# Fitting a helical minibinder to ArsD

This site on ArsD, the arsenical resistance operon trans-acting repressor from the Terrabacteria group, mixes aliphatic side chains and a proline with asparagine, serine, threonine and histidine. A binder has to cover the nonpolar surface while leaving polar groups access to water or a hydrogen-bond partner. All complexes here are modeled, and the binding outcomes are predicted from them, not measured.

Target sequence: MKKMIIYEPAMCCSTGLCGVGVDPELLRISTVLASLKKNGIEVERYNLTNAPHEFIKNVEVNQLISKGVDVLPVIVLDGKVVITKRYPTNDEFISMLNVPRSYLGEKPQPAAKDKVTPKNSGGYGCSGGKCC

Starting minibinder, 94 residues: GPSAEELLDEFERILKKYSPEMAEEFRKFKKKYKDKIEKNPKLRRMLRRFKLKIRRMLKEMVRKAKPGSKKDAQDIAQFGRITLMVLREMIRKN

Modelled complex:
Amino acid sequence: MKKMIIYEPAMCCSTGLCGVGVDPELLRISTVLASLKKNGIEVERYNLTNAPHEFIKNVEVNQLISKGVDVLPVIVLDGKVVITKRYPTNDEFISMLNVPRSYLGEKPQPAAKDKVTPKNSGGYGCSGGKCC
Amino acid sequence: GPSAEELLDEFERILKKYSPEMAEEFRKFKKKYKDKIEKNPKLRRMLRRFKLKIRRMLKEMVRKAKPGSKKDAQDIAQFGRITLMVLREMIRKN
């Protein structure tokens, strides 16, 4: 089983900054990781705010961030850095983890997104439960 | 709770033993941003929450450090650099 770890910049919660609008990219990532977890695939997330010592323990990540935080996010697959400065696309999750597309979920947004619904913006807040 | 200034002072004192260069970076950071931090209540609240976690981690690293170990000294210095990176990001975004 391939192991993926995502090293992220400082943030208040897994979907962005608390009290500010939700970052769509981070919402996508949180949604994909939740679906992967339901299918038995866990992807670890560390950010500079909640787990700074994990960035020291990984030698390659430590060397990269010594050049500055703009290298983040950094994606590690089986101990090897495979992506810097961006998150994986959904296709990259599929290929790197060798999982079927169904493991990412059918559609993260409900069909009601074509209609105005009051629940759309609140469905995928902080998944970590820290600050949101 | 203790202020962000107390965290920066603690890092400076500890880092003088492990990396005088990083201790100087903390002193410079405090001088440059003290007023901005004091004038922003949201930033002060964020830094207070961050301080408790980071202070505990720093003390644990120092307690575990072997005397004379270059690797442990480098790790403590890098923890200091990471802490400043996070503080700069919090200030930039707020």

On binder helix 3, F50 touches target T49, K53 touches target N50, and I54 and M57 meet target P52. On helix 4, D75, F79 and I82 surround target I56, M85 meets target V69, and V86 covers target A10 and L48. Binder Q78 hydrogen-bonds to target N62 and S66.

Every substitution is in the binder, and each trial is compared with the parent, the best design so far.

## Trial 1: F79H, L87M, M90E

With F79H, L87M and M90E, predicted binding is weaker. In the parent, F79 rests on target P52 and I56, M90 grazes target T49, and L87 has no consistent partner. The variant cannot be placed reliably, so its contacts are unknown. Histidine may be too polar for this patch, but its effect is not isolated.

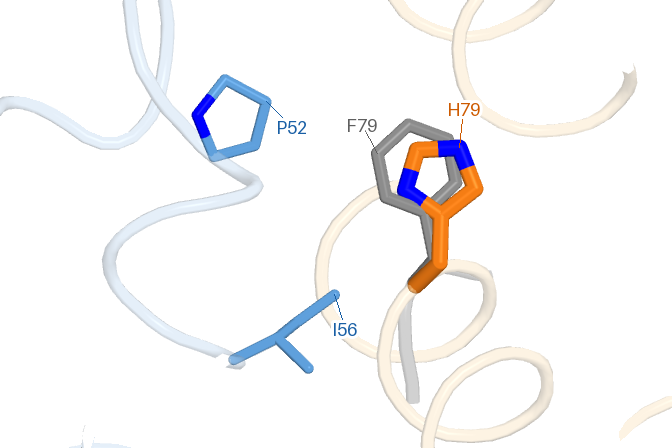
F79H beside target P52 and I56, with the old side chain gray, the new one orange and target residues blue. These views use one predicted model apiece and draw its polar contacts as dashes; the discussion ignores those that don't recur across predictions.

## Trial 2: M57F, D75E, V86E

M57F, D75E and V86E make predicted binding much weaker. Parent M57 meets target P52, D75 meets target I56, and V86 covers target A10 and L48. No dependable arrangement emerges for the variant. A carboxylate against alanine and leucine is a plausible cost, though the other substitutions may contribute.

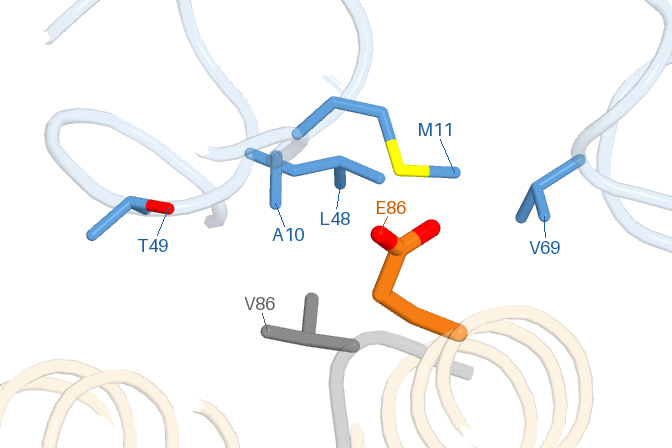
V86E near target A10, L48 and T49.

## Trial 3: D75G, F79L, V86I

Combining D75G, F79L and V86I weakens predicted binding. The original side chains together touch target A10, L48, P52 and I56, while the new contacts are uncertain. Glycine may loosen helix 4, or the reshaped hydrophobic side chains may fit less well.

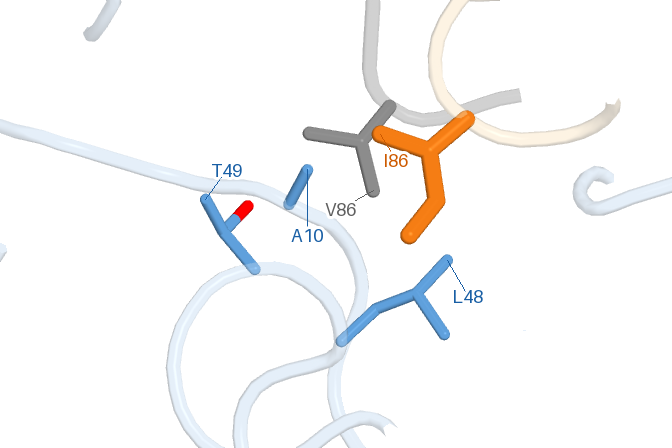
V86I beside target A10, L48 and T49.

## Trial 4: I82V, M85L, E89D

For I82V, M85L and E89D, predicted binding is weaker. Parent I82 lies against target I56 and I65, M85 rests on target V69, and E89 just brushes that valine. The variant's placement is unresolved. All three replacements are smaller or shorter, so helix 4 may lose reach.

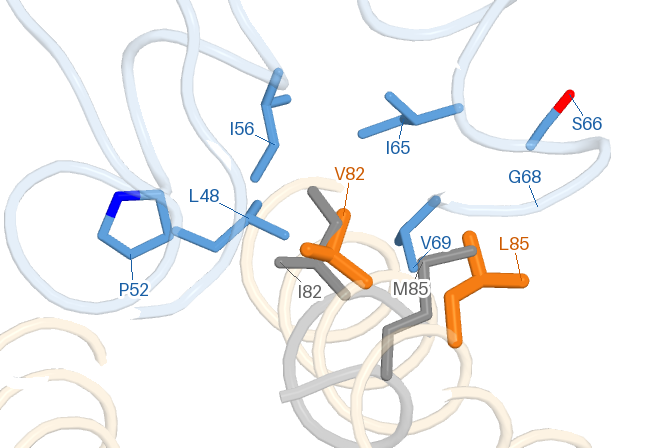
I82V and M85L with target I56, I65 and V69.

## Trial 5: F50M, I54V, M57S

F50M, I54V and M57S together give weaker predicted binding. These helix 3 positions cover target T49 and P52 in the parent. Trimming them probably removes useful nonpolar surface, but the new model is too uncertain to show where.

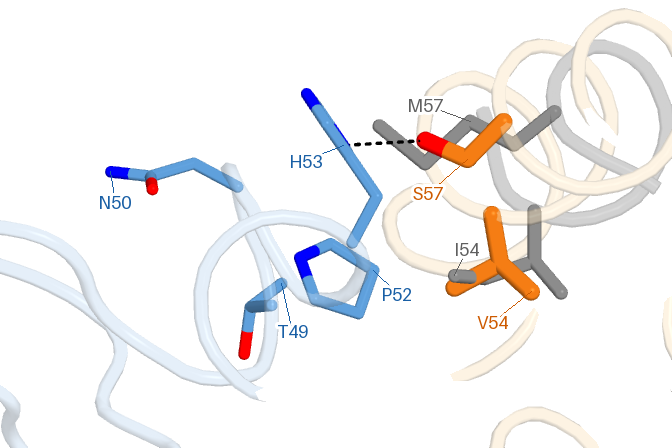
M57S and I54V near target T49, N50, P52 and H53.

## Trial 6: K53E

K53E alone weakens predicted binding. The lysine on helix 3 lies against target N50, whereas the glutamate has no reliable placement. Either the shorter chain or the reversed charge could be responsible.

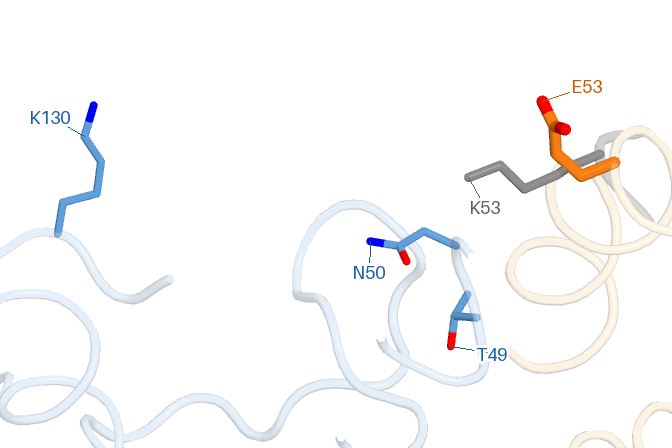
K53E with target T49, N50 and K130.

## Trial 7: F50N

With F50N, predicted binding is much weaker. The parent's phenyl ring rests on target T49, and the variant's contacts cannot be assigned. A small amide probably cannot replace the ring's nonpolar surface, which may also support the binder's own fold.

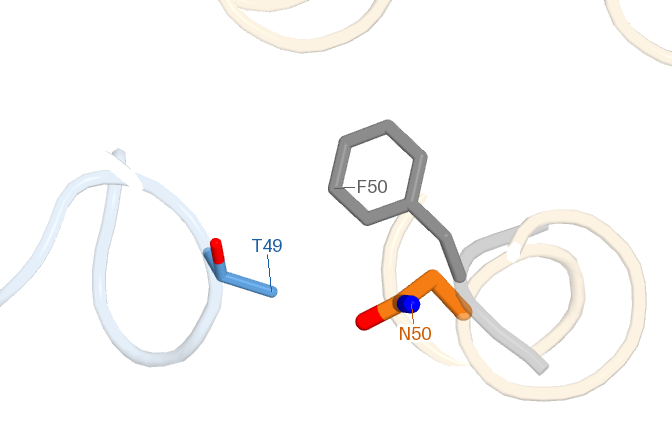
F50N near target T49, with the variant overlaid on the parent's pose.

## Trial 8: K53S, F79V, M90H

K53S, F79V and M90H leave predicted binding weaker. Parent K53 touches target N50, F79 spans target P52 and I56, and M90 only skims target T49. Serine and valine may fall short of those partners, although the uncertain model cannot confirm this.

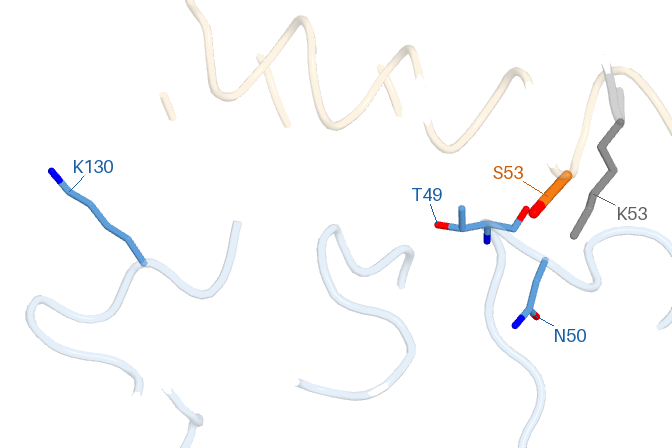
K53S beside target T49, N50 and K130.

## Trial 9: M85N

M85N makes predicted binding much weaker. Methionine reaches from helix 4 to target V69, while the asparagine variant has no trustworthy docking position. A valine side chain offers an amide no hydrogen bonds, which suggests that position 85 needs nonpolar bulk.

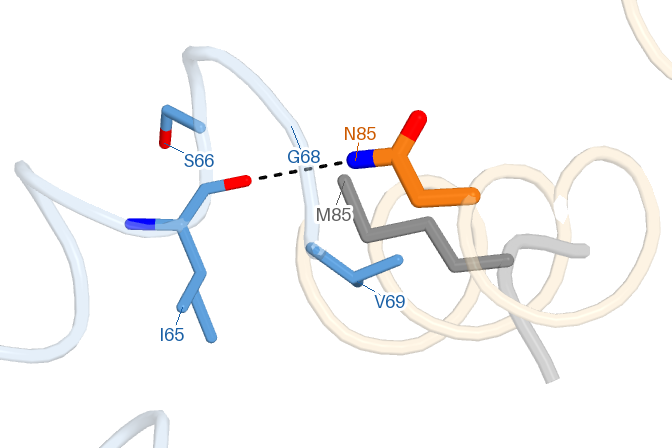
M85N with target I65, S66, G68 and V69.

## Trial 10: V86Q

After V86Q, predicted binding is much weaker. Valine sits against target loop residues A10 and L48, and glutamine's contacts are unresolved. As with the glutamate in trial 2, a longer polar side chain probably suits this nonpolar spot poorly. The starting design remains the parent.

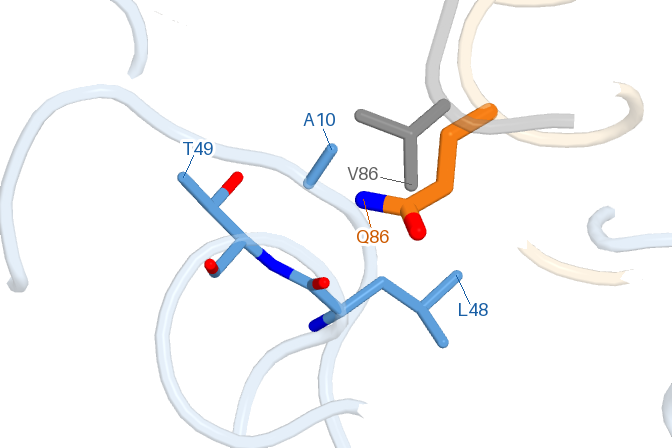
V86Q near target A10, L48 and T49.

## Trial 11: F79M, I82L, M85W

F79M, I82L and M85W make predicted binding much stronger. M79 keeps target P52 and I56 and adds target H53. L82 keeps target I56 and I65 and adds target L48. W85 retains target V69 and extends to target A10 and L48.

Elsewhere, binder M57 gains target H53, and binder Q78 shifts its packing from target N62 to I56. Flexible methionine may follow the target helix more closely, while the broad indole may cover more aliphatic surface. The trial does not separate these effects, and all three substitutions enter the new parent.

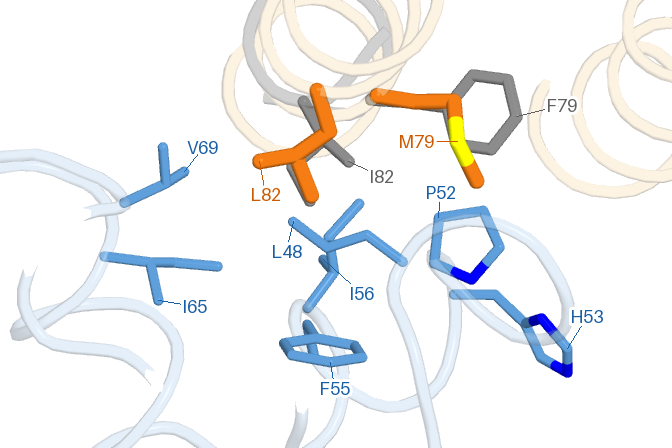
I82L and F79M among target L48, P52, H53, I56 and I65.

## Trial 12: L82I

With L82I, which restores the starting residue, predicted binding is stronger. Isoleucine keeps leucine's contacts with target L48, I56 and I65 and adds target P52. Binder W85 exchanges target L48 for I65, binder V86 gains target T49, and binder E89 gains target A10.

The two side chains are isomers, so branching closer to the backbone apparently gives a better fit. The result also suggests that the gain in trial 11 comes from F79M, M85W or both. This variant becomes the parent.

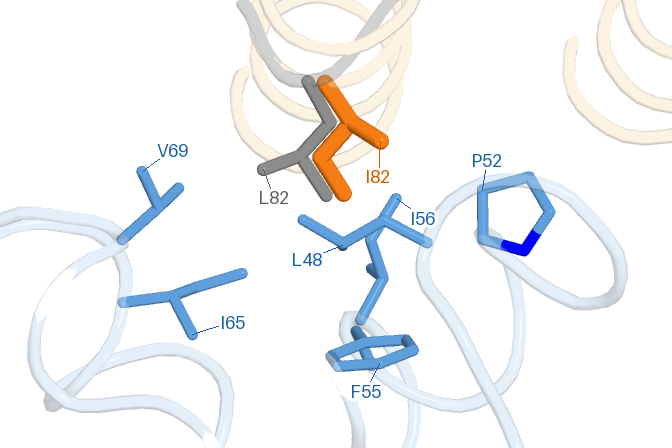
L82I among target L48, P52, I56 and I65.

## Trial 13: I82T

I82T gives much weaker predicted binding. Isoleucine nests among target L48, P52, I56 and I65, but the threonine variant cannot be positioned with confidence. Threonine keeps the branching while being smaller and carrying a hydroxyl, which is probably costly to bury here.

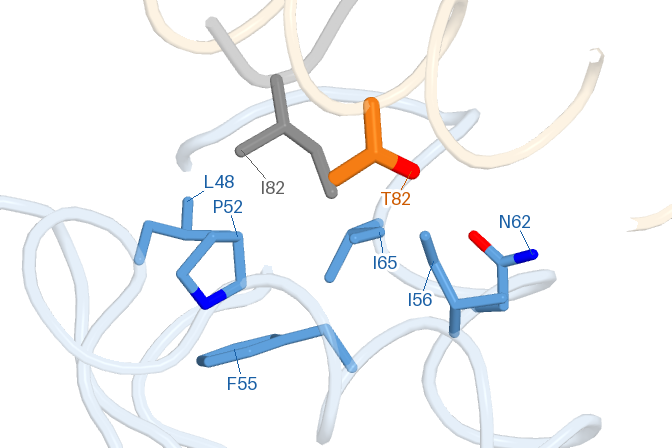
I82T with target L48, P52, I56 and I65.

## Trial 14: M61S

For M61S, predicted binding is much weaker. Methionine on helix 3 only grazes target I56, serine has no consistent partner, and binder I54 regains a contact with target P52. These small changes do not explain the loss. One possibility is that M61 braces the binder's helices.

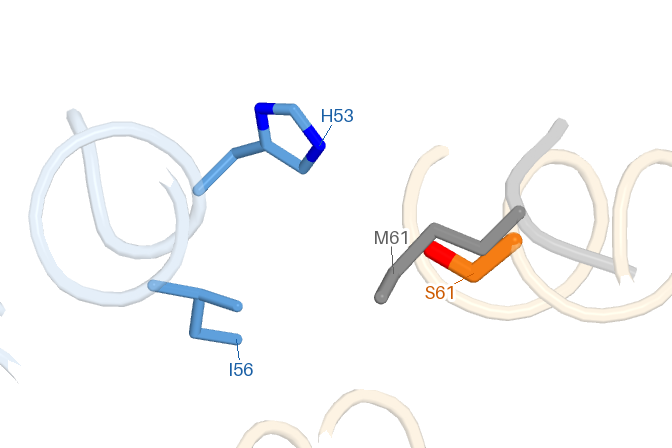
M61S near target H53 and I56.

## Trial 15: K53Y

K53Y leaves predicted binding much weaker. In the current parent, lysine hydrogen-bonds to the backbone of target T49. Tyrosine instead bonds to the backbone of target N50 and lies against target N50 and P52. Binder I54 gains target P52, while binder E89 loses target A10. Lysine's flexible, positively charged chain may suit this loop better than a rigid ring, despite the ring's added contacts.

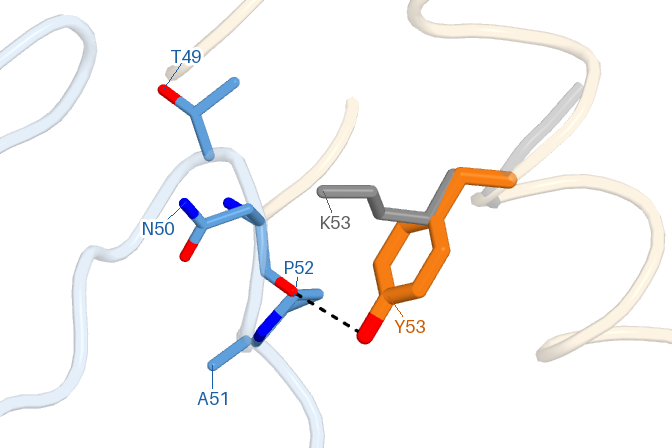
K53Y beside target T49, N50, A51 and P52.

## Trial 16: E89P

E89P weakens predicted binding. Glutamate touches target A10, whereas proline makes no lasting contact, although binder I54 picks up target P52. Proline also lacks a backbone NH and may distort this end of helix 4.

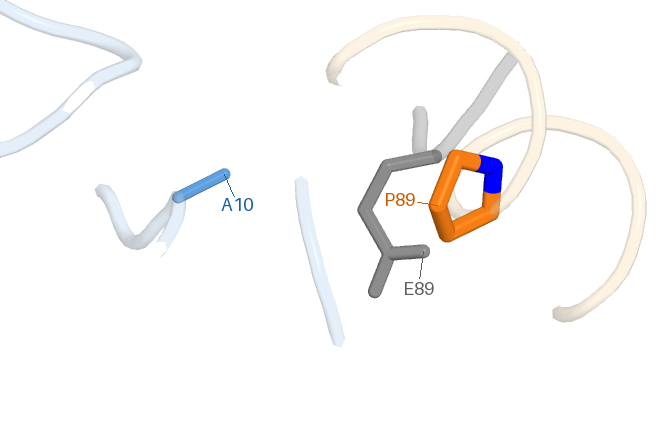
E89P near target A10.

## Trial 17: K70E

With K70E, predicted binding is essentially unchanged. Neither side chain at this helix 4 position consistently touches the target, which probably explains why the charge reversal is tolerated. The parent is kept.

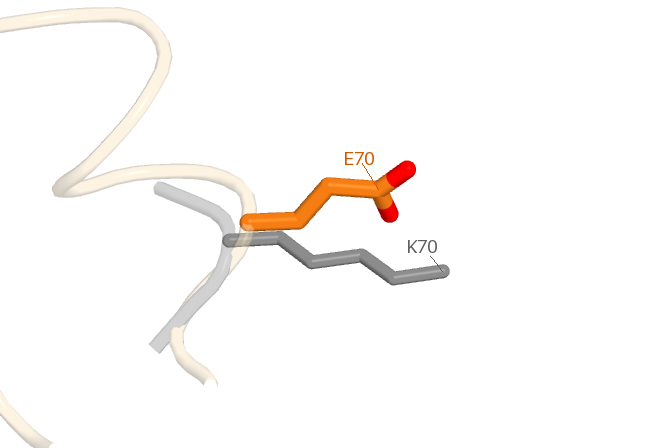
K70E, with no target residue close enough to draw.

## The final design and what ArsD wants from a binder

The best design comes from trial 12. It differs from the start by F79M and M85W, its predicted binding is much stronger, and its interface is modeled with confidence.

Final sequence: GPSAEELLDEFERILKKYSPEMAEEFRKFKKKYKDKIEKNPKLRRMLRRFKLKIRRMLKEMVRKAKPGSKKDAQDIAQMGRITLWVLREMIRKN

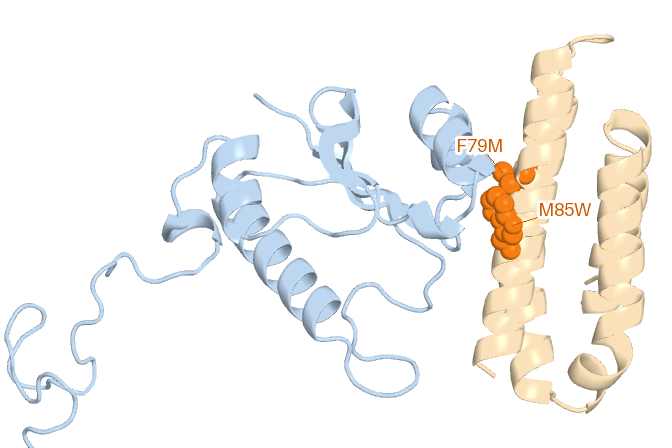
The final complex, with the target pale blue, the binder pale orange and the F79M and M85W side chains as orange spheres.

The predictions favor a nonpolar face on binder helix 4. Isoleucine at 82 fits among target L48, P52, I56 and I65 better than leucine or threonine. Flexible M79 over target P52, H53 and I56 and broad W85 over target I65 and V69 are favored as a pair. Compact V86 covers target A10, L48 and T49. At the margins, E89 meets target A10, D75 meets target I56, and Q78, which is never varied, hydrogen-bonds to target N62 and S66.

On helix 3, the predictions favor keeping aromatic F50 against target T49, K53 as a donor to that residue's backbone, and M61 despite its minimal contact. Binder M57 covers target P52 and H53 but is never tested alone.

The models disfavor the polar replacements tried at binder positions 50, 61, 82, 85 and 86, glutamate or tyrosine at 53, and proline at 89.